A nanobody against the bacterial phosphocarrier protein HPr

The starting design was a 122-residue nanobody that sat against a mostly helical face of HPr, using all three CDRs and part of its framework. All structures and effects reported here were computed, not measured.

Target sequence: MRCVDLRIVNKLGLHARASSKFIQVARQFRCNIEIGVRDGELVDAKGILNLLTLAAGKGTVLTLRVNGEDEEDALEALKSIIADRFGEAE

Starting design: QVQLQESGGGLVQAGGSLRLSCAVSGSISDDALLGWYRQAPGKQREFVASIFSDGQEFYRDSVKGRFTISRDNAKNTVYLQMNSLKPEDTAVYYCNAVDNAGILSGTFYDYWGQGTQVTVSS

Co-folded model of the target and the binder:
Amino acid sequence: MRCVDLRIVNKLGLHARASSKFIQVARQFRCNIEIGVRDGELVDAKGILNLLTLAAGKGTVLTLRVNGEDEEDALEALKSIIADRFGEAE
Amino acid sequence: QVQLQESGGGLVQAGGSLRLSCAVSGSISDDALLGWYRQAPGKQREFVASIFSDGQEFYRDSVKGRFTISRDNAKNTVYLQMNSLKPEDTAVYYCNAVDNAGILSGTFYDYWGQGTQVTVSS
């Protein structure tokens, strides 16, 4: 099990398209993936409503928890899309 | 009805190269995530690489620098160029697509190919 804090760095944050990309990547992996605002409740990261309800804007720190055999691959992929602003120019 | 068809597998000596192709037939959204997985005998299916239509790429650490994923959106085809192959890369390779039914629908579809065998001899 891995648990890390990640900062949202894209201008629009976890809006609908960014959340969809996050879920598409998360669904590639079999492990349990949970996400929440730091110090908040963690929810299933493979659900679009859960991500949209976070309303995470630029600068928000999220806690990401992954647990399963492919947890390291999942963590690496999800850290990468966040650091790359979900492919957005800003 | 979406179907994924892999090709390009085969037998190759260690240090060699292969190029896999996956043709996507049927209706899939422009923002679908396309990718490759592999499964060796007695092991779980594991992630290899994936690519979005905007060119954003992701790789398993053990293949970074050796494998390159690419896609041709006009042909609805995704490729995996595999260089510097090792016996540990021996597996059935599966094409995968993760598509959404529309951003607000909340529904995502997973599509899988039937697989193509890659065998790397020492």

Numbering is sequential along each chain and follows no antibody scheme. The binder's Leu33, Phe52 and Phe108 lay along the target helix carrying Gln24, Val25 and Gln28, while its Asp31, Asp54 and Asp110 formed salt bridges with target Arg17, Lys21 and Arg27, respectively. Binder Phe58 reached across to Ser80 and Ile81 on a second target helix. Each mutant was made from, and compared with, the best design so far, called the incumbent. Replacements always refer to the binder.

T107I replaced a CDR3 threonine that had no lasting contact with HPr. When placed in the starting design, it shifted predicted binding favorably. The isoleucine did not engage the target either, although binder Lys64 gained a salt bridge with target Glu76, so the benefit was presumably indirect. This mutant became the incumbent.

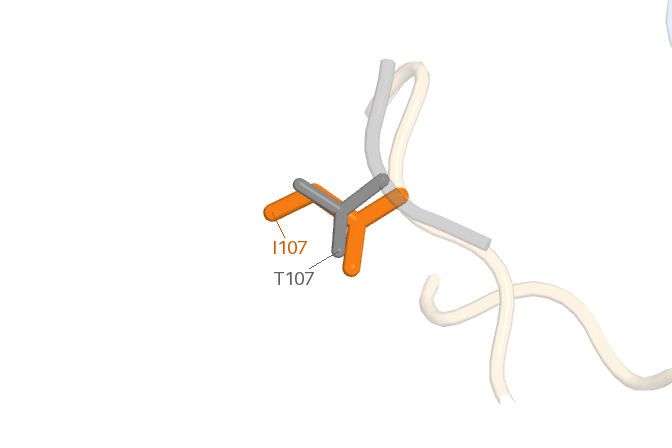
T107I, with the old side chain gray and the new one orange; target residues, blue in these close-ups, are too distant to appear here. Here and below, any dashes link polar atoms that lie close in one sampled model; the text counts only contacts that most of the models share.

F58Y added a hydroxyl to a CDR2 ring that rested on target Val25, Ala77, Ser80 and Ile81. The predicted outcome, relative to the incumbent, was a loss. Tyrosine kept the same neighbors, and binder Gln56 gained a hydrogen bond to target Lys21. The likely cost was a polar group placed in a largely nonpolar patch.

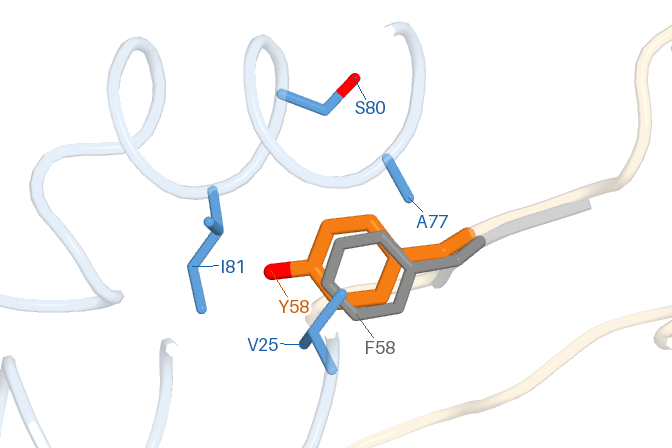
F58Y beside target Val25, Ala77, Ser80 and Ile81.

F52Y made the same change to the CDR2 ring lying against target Lys21, Gln24 and Val25. This form was predicted to grip HPr far less tightly. The complex could not be modelled reliably, leaving no new contacts to inspect. The site may have lacked room for the hydroxyl.

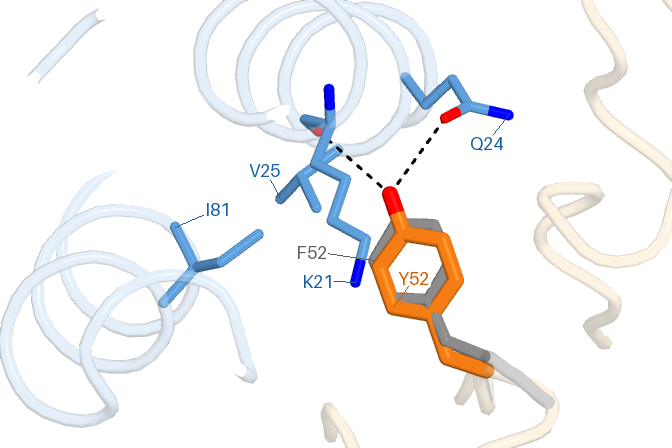
F52Y with target Lys21, Gln24, Val25 and Ile81.

S50Q lengthened a CDR2 side chain that hydrogen-bonded to target Gln28. The computed call was much worse. No trustworthy binding position emerged, so the reason is uncertain, but glutamine may have been too long for a space that suited serine.

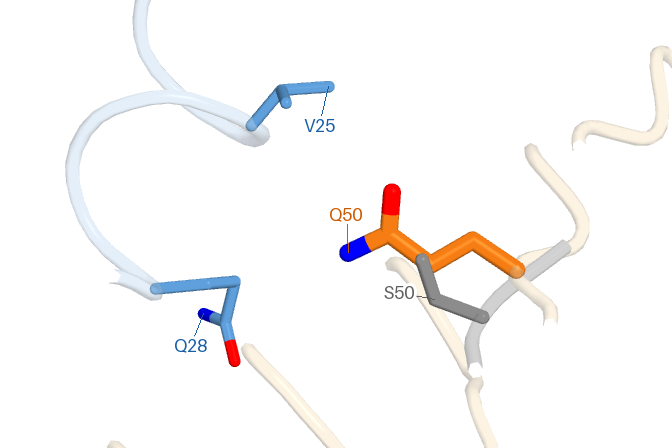
S50Q near target Val25 and Gln28.

D110R reversed the charge of the CDR3 aspartate paired with target Arg27. It was predicted to weaken binding greatly. The new arginine hydrogen-bonded to the backbone of target Arg27 and Gln28, but the salt bridge was gone, as was a hydrogen bond from binder Gln44 to target Arg30. The backbone bonds apparently could not stand in for the charge pair.

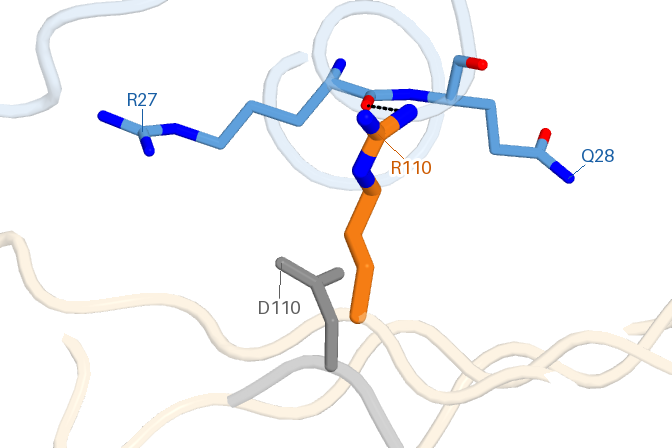
D110R with target Arg27 and Gln28.

S29D and S105L together replaced serines in CDR1 and CDR3, neither in regular contact with HPr. In predicted binding, the double mutant was improved. Both new side chains also stayed off the target, but contacts shifted elsewhere. Binder Gln56, Asn100 and Ile103 settled against target Asp84, Gln24 and Ser20, respectively, while hydrogen bonds to the target backbone at Gln28 and Gly87 disappeared. A change in loop shape is possible, and neither replacement can be credited alone. Both were carried forward with T107I.

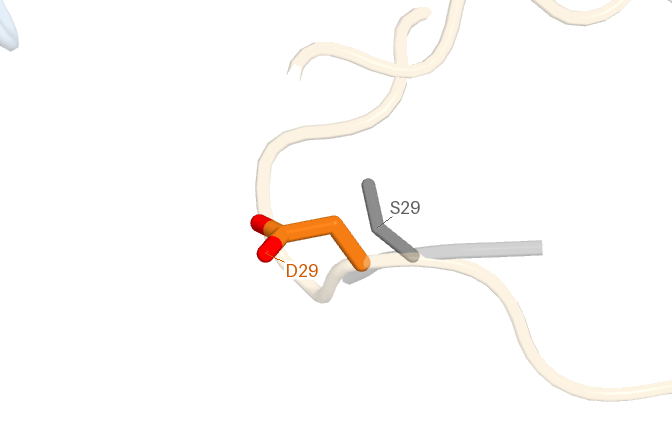
S29D, with no target residue near enough to draw.

Q56A shortened a CDR2 glutamine that leaned on target Ile81 and Asp84. Placed in the incumbent, it left predicted binding about where it was. Alanine only grazed Asp84, which suggests that the glutamine's contacts had contributed little. The replacement was not kept.

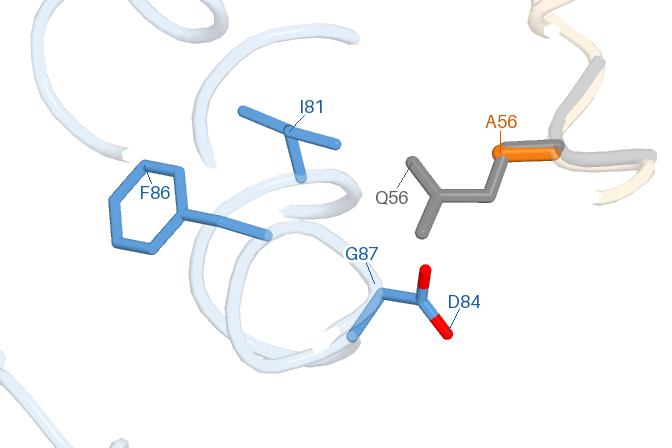
Q56A with target Ile81, Asp84, Phe86 and Gly87.

L33T put a smaller, more polar residue in place of the CDR1 leucine nestled against target Gln24, Val25 and Gln28. Against the incumbent, the computed outcome was a loss. Threonine only brushed Gln24 and Gln28 and did not reach Val25. Binder Asp31 also lost its salt bridge with target Arg17 and its backbone hydrogen bond to target Gln24. Leucine's nonpolar bulk probably helped seat this part of CDR1.

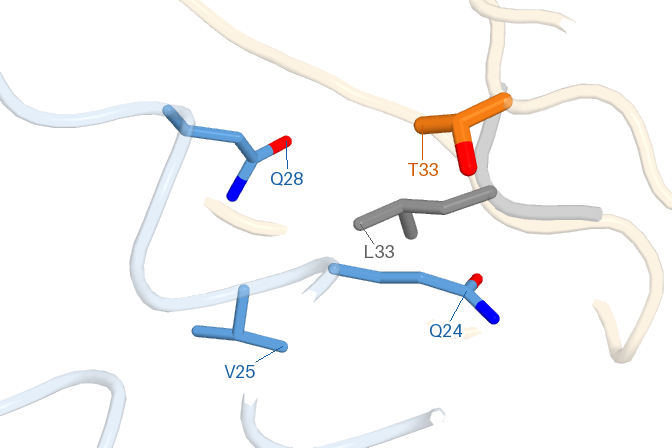
L33T against target Gln24, Val25 and Gln28.

D31G and L33F were made together, changing that same leucine and the aspartate that engaged target Arg17 and Gln24. The modelled grip of this form was far looser. Gly31 hardly met Gln24, and Phe33 touched target Gln24 and Gln28 but not Val25. In CDR3, Val98 and Asn100 lost their hydrogen bonds to target Gln24 and Ser20. A more flexible loop, an oversized ring or both could have been responsible.

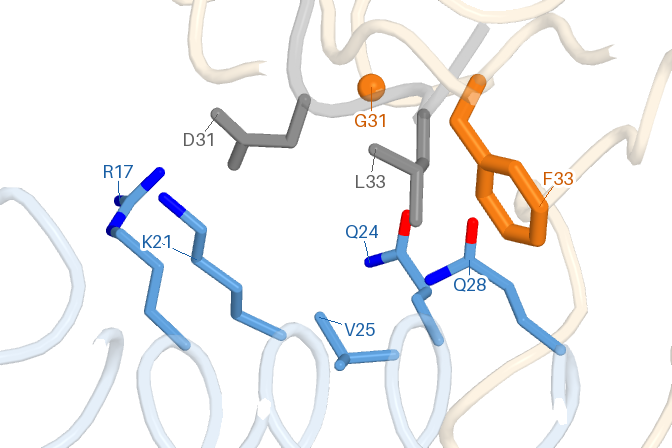
D31G and L33F with target Arg17, Lys21, Gln24, Val25 and Gln28.

L33Y and F108I changed the leucine along with the CDR3 phenylalanine that covered target Ser20, Ile23, Gln24 and Arg27. The predicted verdict was much worse. Tyr33 met only target Gln24, and Ile108 touched target Ile48 in place of the ring's former partners. Packing along the central helix thus thinned in two places, a plausible cause, though this mutant alone could not apportion the loss.

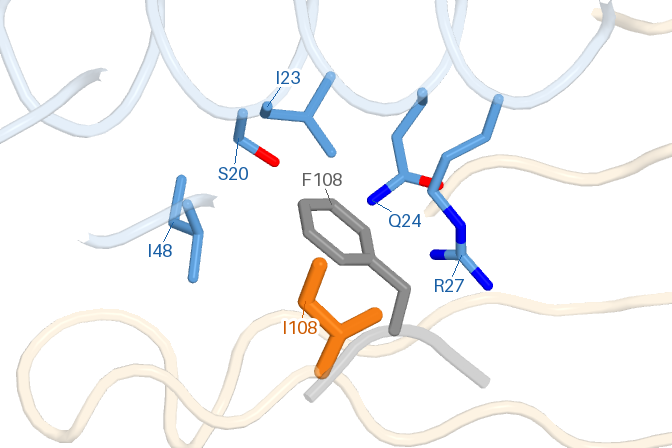
F108I among target Ser20, Ile23, Gln24, Arg27 and Ile48.

D110S exchanged the aspartate that bridged to target Arg27 for a small, neutral residue. It was predicted to weaken binding sharply. The nanobody adopted a different pose, with Ser110 just skimming target Leu49. Since removing the charge was damaging, as reversing it had been, the salt bridge appeared to be an anchor.

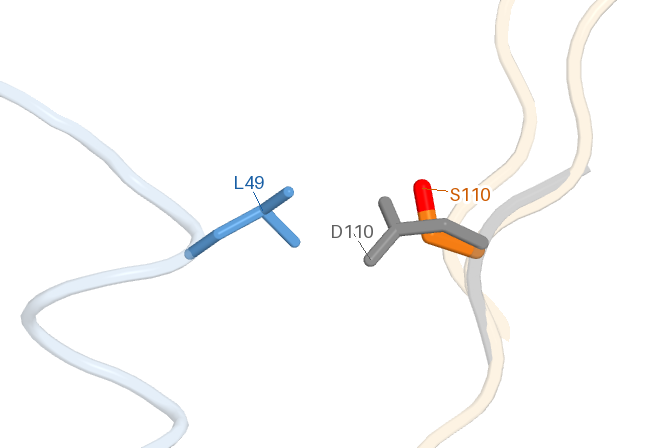
D110S near target Leu49, with the old binder laid onto the new pose.

L33Y was then made alone, at the leucine spanning target Gln24, Val25 and Gln28. In the incumbent, it shifted predicted binding very unfavorably. Tyrosine touched Gln24 and Gln28 but missed Val25. Binder Asp31 lost its backbone hydrogen bond, and binder Tyr37 came away from target Gln28. The ring seemed to fit poorly, and it did not need F108I to produce a large loss.

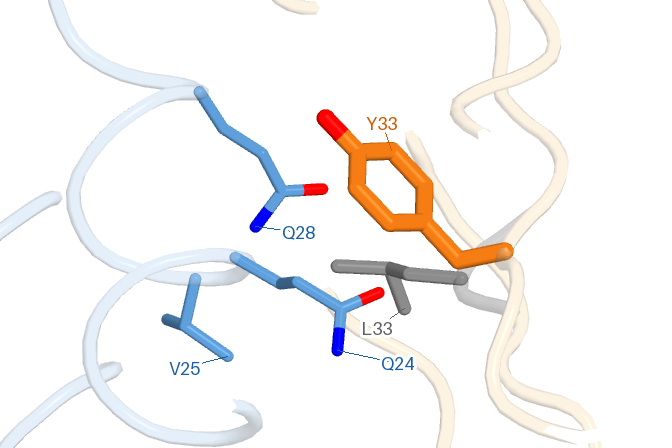
L33Y against target Gln24, Val25 and Gln28.

L33R placed a long, charged side chain where leucine met those same target residues. Compared with the incumbent, the modelled result was a loss. Arginine lay against target Gln28 and hydrogen-bonded to it, but gave up Gln24 and Val25, while binder Asp31 lost its salt bridge and backbone bond. New hydrogen bonds, here and elsewhere, apparently did not make up for leucine's fit.

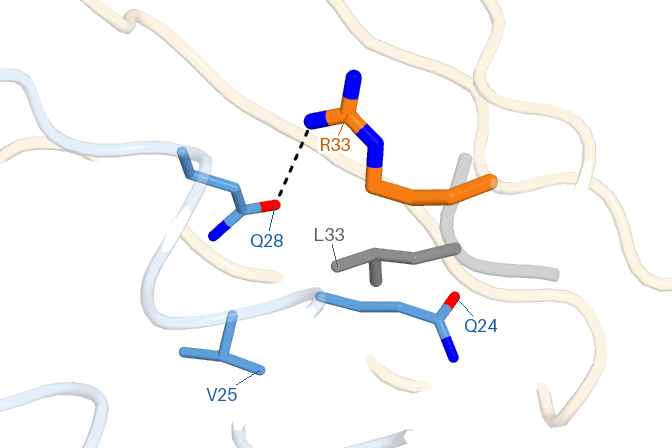
L33R against target Gln24, Val25 and Gln28.

A32R and D110G replaced a CDR1 alanine that lightly touched target Gln24 and the aspartate paired with target Arg27. This form was expected to hold HPr far less tightly. Arg32 remained at the edge of Gln24, Gly110 made no persistent contact, and CDR3 lost some packing on target Ser20, Gln24 and Ile48. The missing salt bridge would fit the other results at position 110, but a contribution from A32R cannot be excluded.

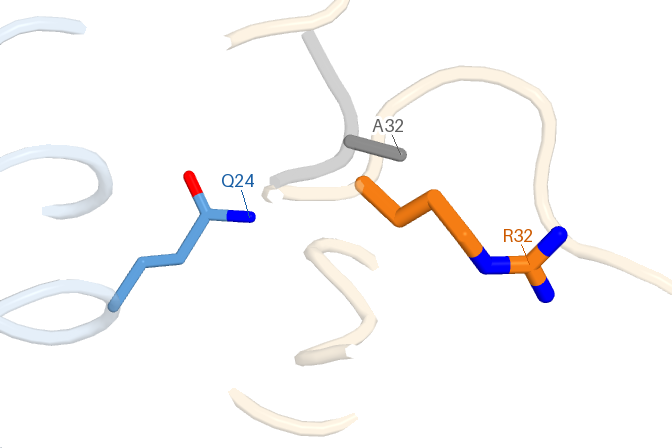
A32R beside target Gln24.

G106R gave a large side chain to a CDR3 glycine that only just reached target Ile48. The computed call was far worse. Arginine lay across target Ile48 and Leu49, and binder Asn100 slipped off target Gln24, although other contacts formed. Those gains do not explain the loss. A charge may have been unwelcome on this nonpolar surface, or the loop may have needed glycine's backbone freedom.

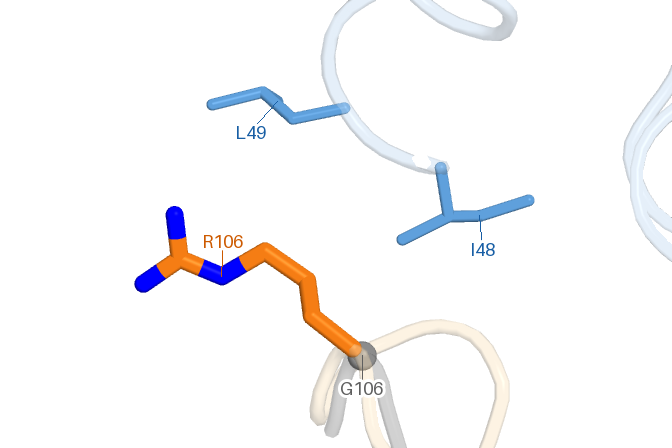
G106R with target Ile48 and Leu49.

D31S removed the charge from the CDR1 residue that paired with target Arg17 and made a backbone hydrogen bond to target Gln24. It was predicted to leave binding essentially unchanged. Serine kept the backbone bond without the salt bridge, implying that this charge pair was dispensable. The incumbent retained Asp31.

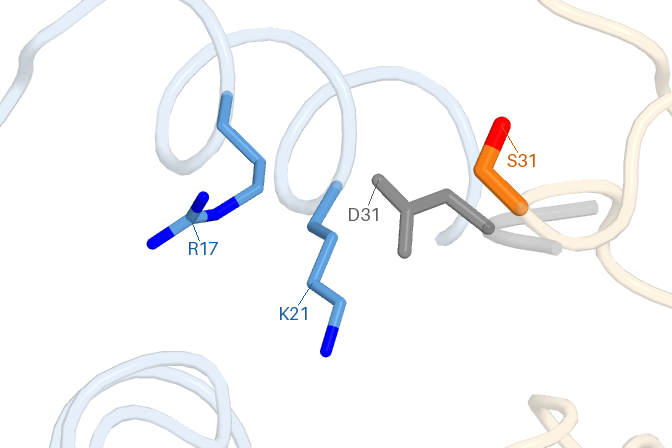
D31S near target Arg17 and Lys21.

Q56K introduced a positive charge at the CDR2 glutamine resting on target Ile81 and Asp84. In predicted binding, the mutant was improved. Lysine hydrogen-bonded to target Ser80 and lay along Ser80 and Asp84, while binder Asp54 lost its salt bridge with target Lys21. The new hydrogen bond may have helped, as may a positive charge near the acidic Asp84, although no salt bridge formed there. This mutant became the incumbent.

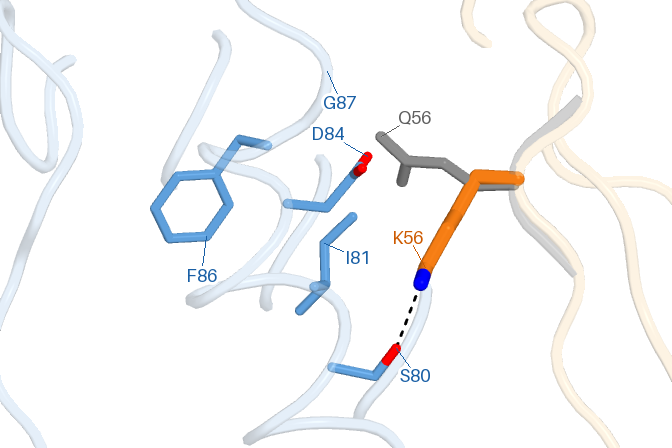
Q56K with target Ser80, Ile81, Asp84, Phe86 and Gly87.

The best design overall carried S29D, Q56K, S105L and T107I. It was predicted to bind far better than the starting design, and its interface was modelled with confidence.

Final design: QVQLQESGGGLVQAGGSLRLSCAVSGSIDDDALLGWYRQAPGKQREFVASIFSDGKEFYRDSVKGRFTISRDNAKNTVYLQMNSLKPEDTAVYYCNAVDNAGILLGIFYDYWGQGTQVTVSS

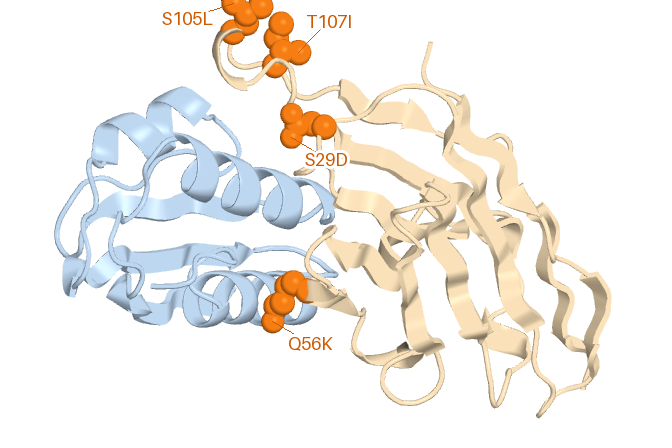
The final complex, with HPr pale blue, the nanobody pale orange and the side chains that differ from the start as orange spheres.

The predictions favor a binder that fits closely around Gln24, Val25, Arg27 and Gln28 of HPr. They favor aspartate at binder position 110, opposite target Arg27, since every mutant lacking it fared much worse. The salt bridges to target Arg17 and Lys21 appeared expendable. At binder position 33 they favor leucine, a medium-sized nonpolar side chain. Every mutant that changed it lost both that position's contact with target Val25 and the backbone hydrogen bond between binder residue 31 and target Gln24.

Elsewhere on the binder, the predictions favor phenylalanine over tyrosine at 52 and 58, a small serine at 50, glycine at 106, and lysine at 56, facing target Ser80 and Asp84. Phe108 covered much of the central helix and looks worth keeping, though it was never changed alone. Ile107 and the combination of Asp29 and Leu105 helped without steadily touching HPr, so loop positions outside the interface also deserve attention. The changes to avoid are hydroxyls on the CDR2 rings, glutamine at 50, arginine at 106, polar or aromatic residues at 33, and loss of the negative charge at 110.